# Fitting a nanobody to the helical face of a phosphopantetheine attachment site

A protein surface that mixes exposed hydrocarbon with charged groups poses a chemical problem: a binder must cover the greasy parts without stranding polar atoms away from water. The target here, a phosphopantetheine attachment site from Flavobacteriaceae, offers such a surface, with leucines and isoleucines lying among serines, lysines and glutamates. All structures and binding effects described here are inferred by computation, not observed in experiments.

Target sequence: MKSEELSVKSHKLWSDVLSNEKINREEDFFDQGGTSLSLIELISKTKEHFSVSLKASDFEEGLSLEIYEGLILKSMNKEPQKVV

Starting nanobody: QVQLQESGGGLVQAGGSLRLSCAASGTDLSLNAVGWYRQAPGKERELVAGIDSEGRTKYADSVKSRFTISRDNAKNTVYLQMNSLKPEDTAVYYCAAFDFRGGFYEYWGQGTQVTVSS

Backbone model:
Amino acid sequence: MKSEELSVKSHKLWSDVLSNEKINREEDFFDQGGTSLSLIELISKTKEHFSVSLKASDFEEGLSLEIYEGLILKSMNKEPQKVV
Amino acid sequence: QVQLQESGGGLVQAGGSLRLSCAASGTDLSLNAVGWYRQAPGKERELVAGIDSEGRTKYADSVKSRFTISRDNAKNTVYLQMNSLKPEDTAVYYCAAFDFRGGFYEYWGQGTQVTVSS
Repeated sequence: MKSEELSVKSHKLWSDVLSNEKINREEDFFDQGGTSLSLIELISKTKEHFSVSLKASDFEEGLSLEIYEGLILKSMNKEPQKVV
Repeated sequence: QVQLQESGGGLVQAGGSLRLSCAASGTDLSLNAVGWYRQAPGKERELVAGIDSEGRTKYADSVKSRFTISRDNAKNTVYLQMNSLKPEDTAVYYCAAFDFRGGFYEYWGQGTQVTVSS
């Protein structure tokens, strides 16, 4: 998945989960209207849309859209589809 | 050690009702986000309903108006009331608790089978 494609899909996903079309890429999920409920929804939809199983422990250092996208890329690079 | 135990599953005819329970020990569900998930054979596990520590709820479109999530804090238990059941609701149902205070922890139950016959 290209970085630009990931950015478009993840922005849409965050916008839907937070019910907010203006997502700041560097601001924490909870500072943009996120709740524990919207977080578990985000985790569920991430599995649905990206086939990536994020865990709550993946967010120990914070959760911005930028961090989220990094976690998705890291998980996709560990799957059989990655070259290395 | 946190443990979640689902109960209340079984065989029911279409149009019927079931109430699932998720009882917890080792964590306080009133301080957690709790979700009910289901996994049908050959399908991905999906979030069906969630409730947060403030009592906000959210539902999958496929179950809206038919399912209700609720919490009884005195019993440390979260429920899923399932009404107007359909054969496509057949799945293993899991509860999961998410504790985001002081760390990010998730806990899963073992699942309870729900089978809806036509």

Residues are numbered sequentially along each chain, not by an antibody numbering scheme. Each candidate is made from, and compared with, the best design so far, called the template.

## The surface around Ile40 and Ala56

The first candidate changes phenylalanine 98 to leucine in the nanobody's CDR3 loop, where the ring rests against target Ile40. The modelled interaction gets weaker. No reliable bound arrangement emerges, so the new contacts are unknown, but leucine may be too small to replace the broad ring.

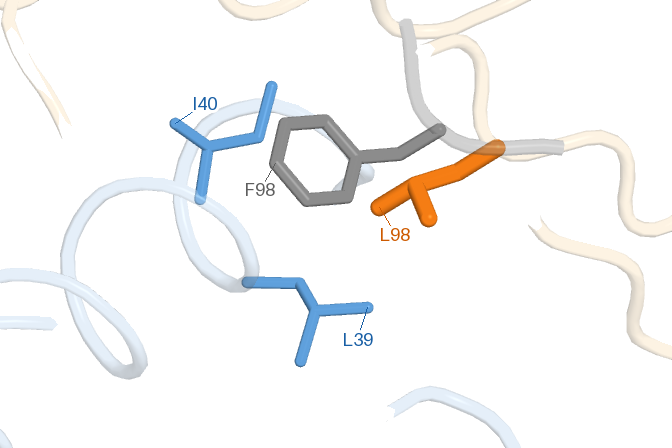
Phenylalanine 98 to leucine near target Leu39 and Ile40, with the old side chain gray, the new one orange and target residues blue. Each close-up shows one of several predicted models, with close polar atoms joined by dashes; the text goes by what most predictions agree on, which may be fewer bonds.

In CDR2, the next mutation is glycine 50 to isoleucine, at a position that only grazes target Leu37 and Ile40. By the model, this candidate is less likely to bind. Its placement is uncertain, and one possibility is that the gap above the glycine has no room for a branched side chain.

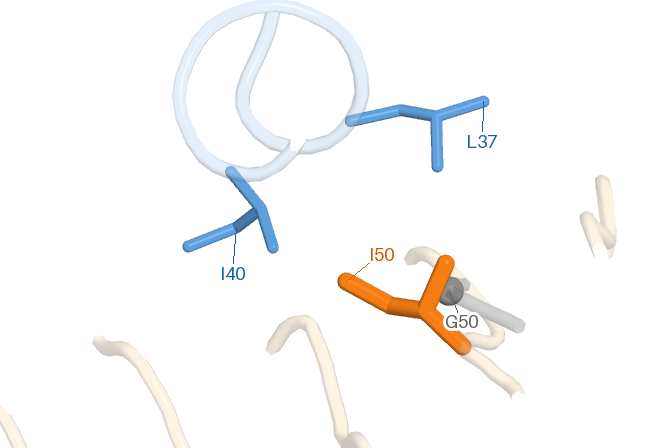
Glycine 50 to isoleucine beside target Leu37 and Ile40.

Phenylalanine 104 to valine alters a CDR3 residue that lies against target Ala56, Phe59 and Glu60. Predicted binding weakens. The model cannot place this candidate with confidence, though valine probably lacks the reach to cover the same patch.

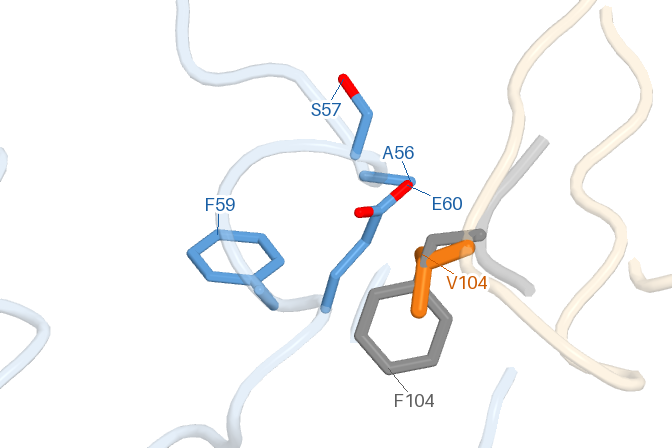
Phenylalanine 104 to valine with target Ala56, Ser57, Phe59 and Glu60.

Another CDR3 ring contacts target Ser36, Leu39, Ile40 and Ala56, and changing this phenylalanine 100 to tyrosine adds a hydroxyl to it. The result is a weaker modelled interaction, with no dependable geometry. In such nonpolar surroundings, the hydroxyl may give up its water without finding a hydrogen-bond partner.

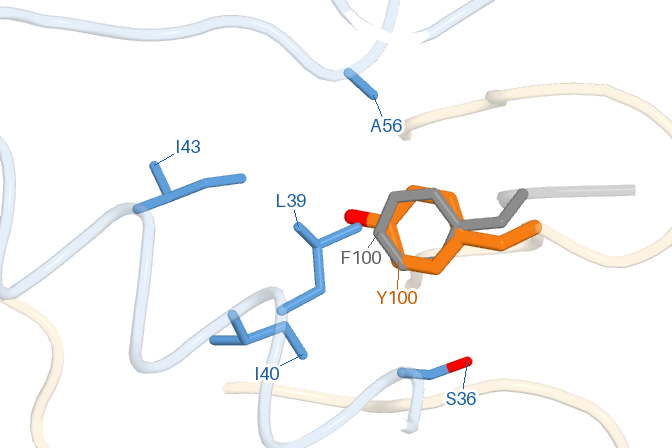
Phenylalanine 100 to tyrosine among target Ser36, Leu39, Ile40, Ile43 and Ala56.

One candidate combines phenylalanine 98 to tryptophan with phenylalanine 104 to tyrosine, enlarging the ring on target Ile40 and the ring on Ala56, Phe59 and Glu60. The model judges it less likely to bind and finds no convincing complex. Crowding is plausible, but the two mutations cannot be separated here.

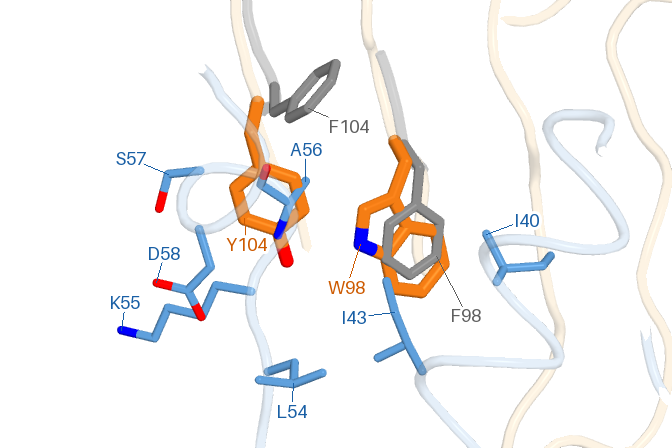
Phenylalanine 98 to tryptophan and phenylalanine 104 to tyrosine, overlaid on the template's pose near target Ile40, Ile43, Ala56 and Ser57.

## The CDR1 and CDR3 contacts

In CDR1, alanine 33 to valine adds two methyl groups to a residue touching target Ser36 and Ile40. The modelled interaction gets stronger, and this candidate becomes the template. Val33 keeps both contacts and also reaches target Leu37, while nanobody Asp52 loses touch with that leucine. The compact branch probably fills space that alanine leaves empty.

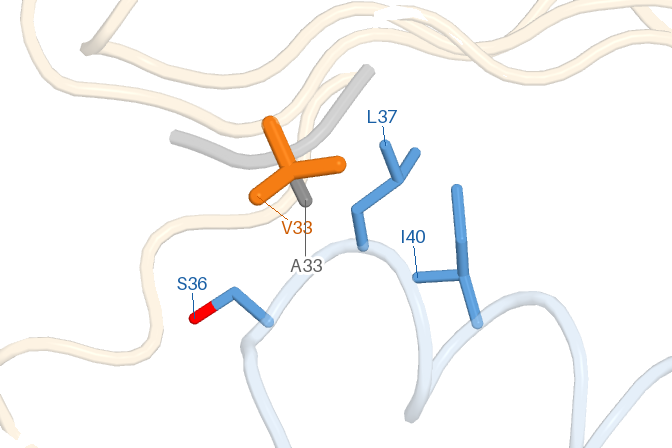
Alanine 33 to valine against target Ser36, Leu37 and Ile40.

Phenylalanine 104 to tyrosine now appears alone, in a template where the phenylalanine contacts only target Glu60. This candidate is less likely to bind, by the model. Tyr104 touches target Ala56 and Ser57 as well as Glu60, so the contacts do not explain the decline. Touching more residues need not mean fitting better.

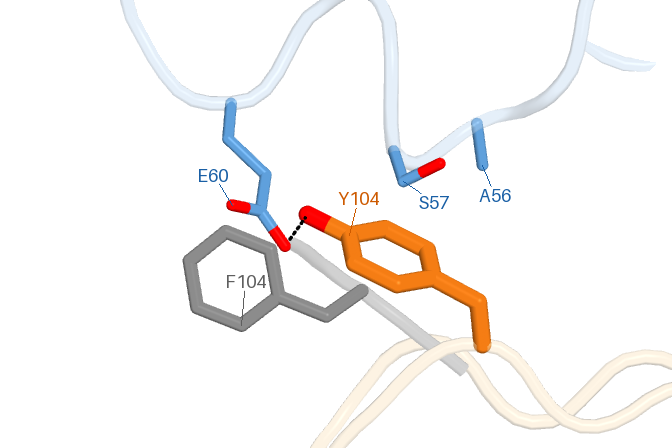
Phenylalanine 104 to tyrosine near target Ala56, Ser57 and Glu60.

The next candidate pairs valine 33 to leucine with glutamate 106 to aspartate. Val33 sits against target Ser36, Leu37 and Ile40, and Glu106 in CDR3 forms a salt bridge with target Lys55. The modelled interaction gets much weaker, and no trustworthy arrangement is found. Leucine may overfill its space, the shorter aspartate may fall short of the lysine, or both.

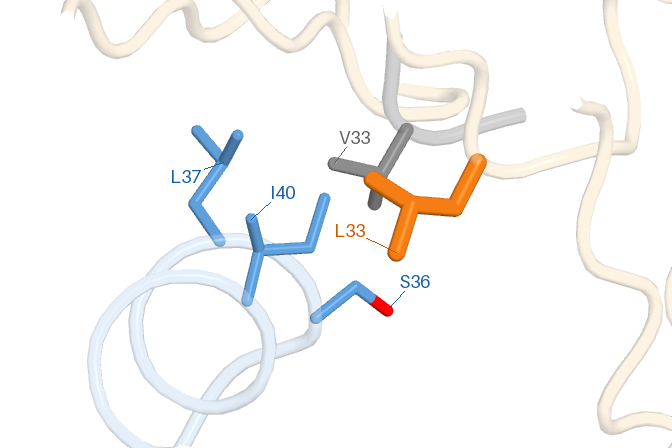
Valine 33 to leucine, one of the paired mutations, with target Ser36, Leu37 and Ile40.

## CDR1 and CDR2 around Leu37

Asparagine 32 to valine comes together with lysine 58 to leucine. Asn32 in CDR1 has no lasting target contact, whereas Lys58 in CDR2 leans on target Leu37 and forms a salt bridge with Glu41. The model finds this candidate more likely to bind, so the template takes both mutations. Leu58 retains the Leu37 contact without the salt bridge, and Val32 makes no steady contact either. Hydrocarbon packing may be worth more here than an ion pair that competes with water, although an indirect effect of Val32 on its loop could also be responsible.

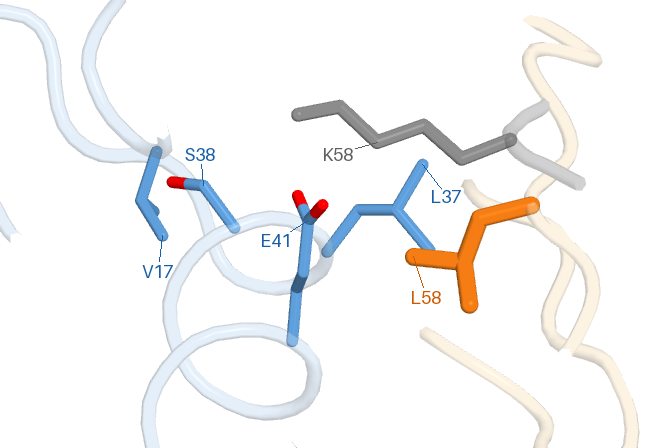
Lysine 58 to leucine, one of the paired mutations, near target Val17, Leu37, Ser38 and Glu41.

Valine 33 to tyrosine puts an aromatic ring where valine meets target Ser36, Leu37 and Ile40. Predicted binding weakens sharply. Tyr33 keeps Leu37 and Ile40 but loses Ser36. Elsewhere, nanobody Leu47 parts from target Ser44 and nanobody Phe100 from Ile40, although Glu106 gains a hydrogen bond to the target's Ala56 backbone. The bulky ring seems to push neighbouring contacts apart.

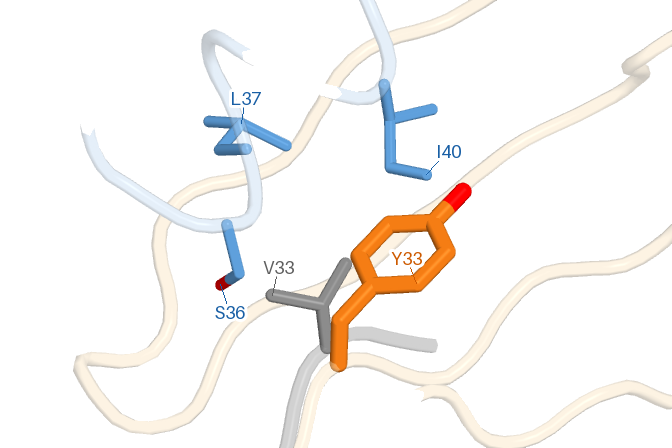
Valine 33 to tyrosine with target Ser36, Leu37 and Ile40.

Glycine 50 to aspartate places a charge at a position now just brushing target Leu37. The candidate is far less likely to bind, by the model, and has no well-defined placement. As with isoleucine, space may be lacking, and burying a carboxylate beside hydrocarbon would add a further cost.

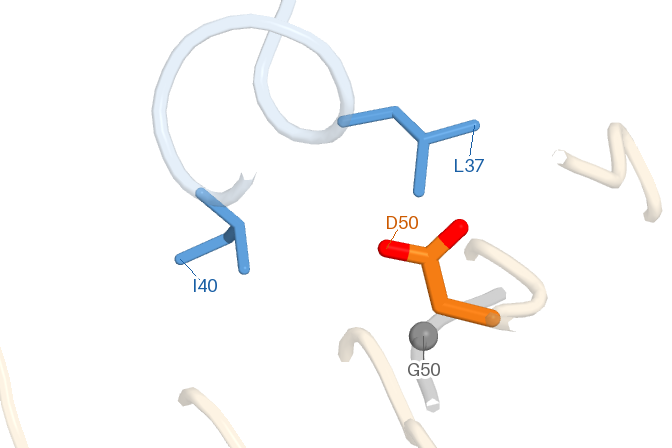
Glycine 50 to aspartate beside target Leu37 and Ile40.

## The loops at the centre and rim

Arginine 101 to glutamate reverses the charge of a CDR3 residue with no persistent target contact. The modelled interaction gets stronger, and the mutation joins the template. Glu101 makes no persistent contact either, but nanobody Glu106 gains a hydrogen bond to the backbone of target Ala56. The effect is probably indirect, perhaps through the shape of the loop.

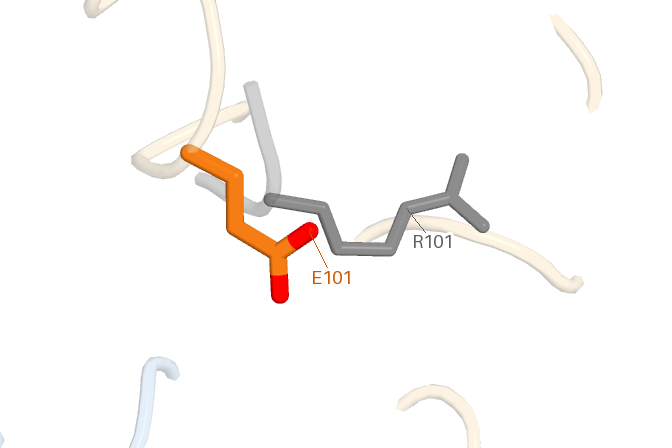
Arginine 101 to glutamate, with no target residue close enough to draw.

Valine 33 to proline is combined with arginine 56 to valine. Val33 contacts target Ser36, Leu37 and Ile40, while Arg56 in CDR2 only skims Thr35 and Leu37. A much weaker modelled interaction follows. Pro33 keeps Ser36 and Ile40 but loses Leu37, which Val56 now contacts. Proline constrains the backbone and removes an amide hydrogen, so it may distort CDR1, but either mutation could cause the loss.

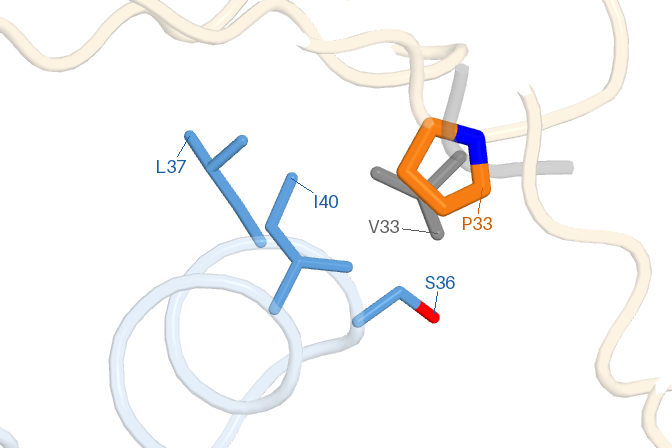
Valine 33 to proline, one of the paired mutations, with target Ser36, Leu37 and Ile40.

Valine 33 to threonine keeps the branched shape against the same three target residues but swaps a methyl for a hydroxyl. Predicted binding is essentially unchanged, and the template keeps valine. Thr33 touches Ser36 and Leu37, but both it and nanobody Phe100 lose Ile40, and the Glu106 hydrogen bond disappears. In exchange, nanobody Leu58 reaches target Glu41, Glu101 reaches target Phe30, and Phe100 gains a backbone hydrogen bond to Ser36. These shifts may cancel, which suggests that shape matters more at this position than being strictly nonpolar.

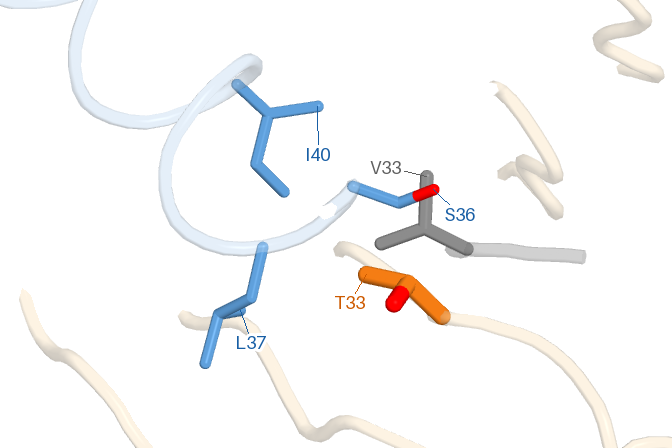
Valine 33 to threonine with target Ser36, Leu37 and Ile40.

Two CDR3 neighbours change together: tyrosine 105 to asparagine and glutamate 106 to asparagine. Tyr105 grazes target Ala56, while Glu106 lies against target Lys55 and hydrogen-bonds to the Ala56 backbone. The model makes this candidate much less likely to bind. Neither asparagine holds a target contact, and nanobody Phe100 and Phe104 lose target Ala56 and Glu60, respectively. Removing the long acidic side chain may loosen this end of the loop, though the mutation at 105 could contribute.

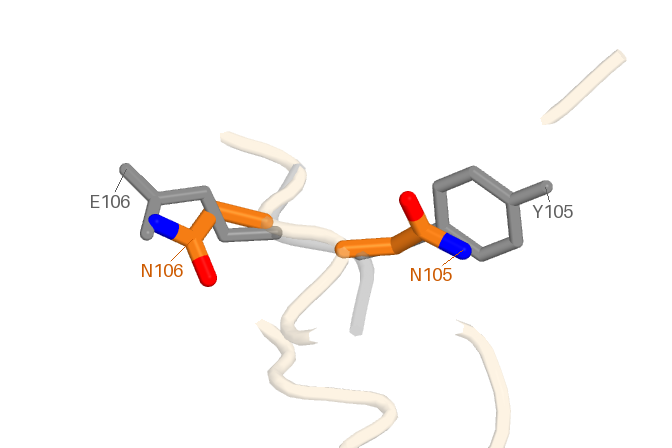
Tyrosine 105 to asparagine and glutamate 106 to asparagine, with the template overlaid on the new pose and no target residue close enough to draw.

Tyrosine 105 to arginine replaces the ring that grazes target Ala56 and leaves Glu106 in place. The modelled interaction gets stronger, making this candidate the template. Arg105 touches Ala56 just as lightly, so direct contacts do not account for the gain.

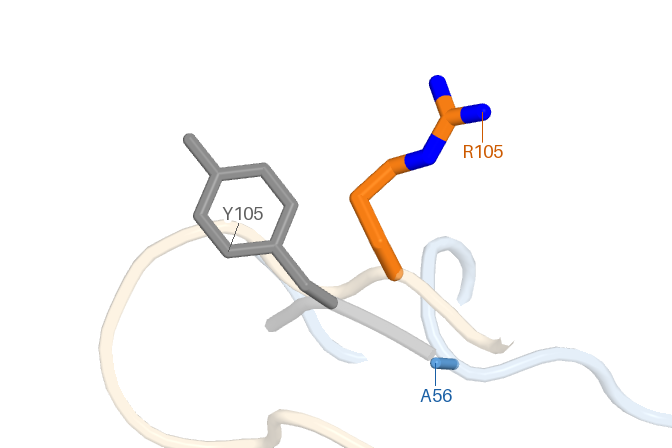
Tyrosine 105 to arginine near target Ala56.

## The whole interface

This last template is the best design overall. It carries Val32, Val33, Leu58, Glu101 and Arg105, has a confidently modelled interface, and is far more likely to bind than the starting nanobody, by the model.

Final nanobody: QVQLQESGGGLVQAGGSLRLSCAASGTDLSLVVVGWYRQAPGKERELVAGIDSEGRTLYADSVKSRFTISRDNAKNTVYLQMNSLKPEDTAVYYCAAFDFEGGFREYWGQGTQVTVSS

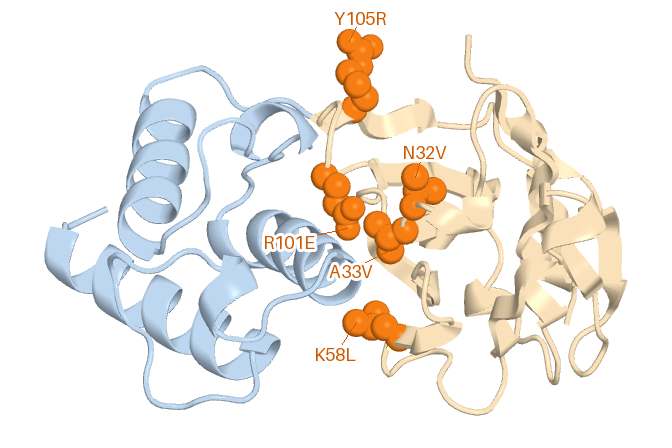
The final complex, with the target pale blue, the nanobody pale orange and the side chains that differ from the start as orange spheres.

The predictions favor close, nonpolar coverage of target Leu37 and Ile40. Nanobody position 33 suits a small branched residue, valine or threonine, with Leu47 and Phe98 also against Ile40. Leucine at 58, introduced together with Val32, covers Leu37 without a salt bridge to Glu41. Phenylalanine is preferred at 100, where it spans target Ser36, Leu39, Ile40, Ile43, Ala56 and Phe59, and at 104, where it meets Phe59 and Glu60 and its backbone hydrogen-bonds to that of Ser57.

At the rim, the modelled complex pairs nanobody Glu44 with target Lys47, and Glu106 with target Lys55 and the Ala56 backbone. Glutamate at 101 and arginine at 105 are both favored despite little direct contact, so net charge alone is a poor guide.

The predictions argue against a large ring at 33, a bulky or acidic replacement for Gly50, and shrinking Phe98 or Phe104 or adding a hydroxyl to Phe100 or Phe104. Leucine or proline at 33 and shorter residues at 106 also call for caution, though they appear only alongside other mutations.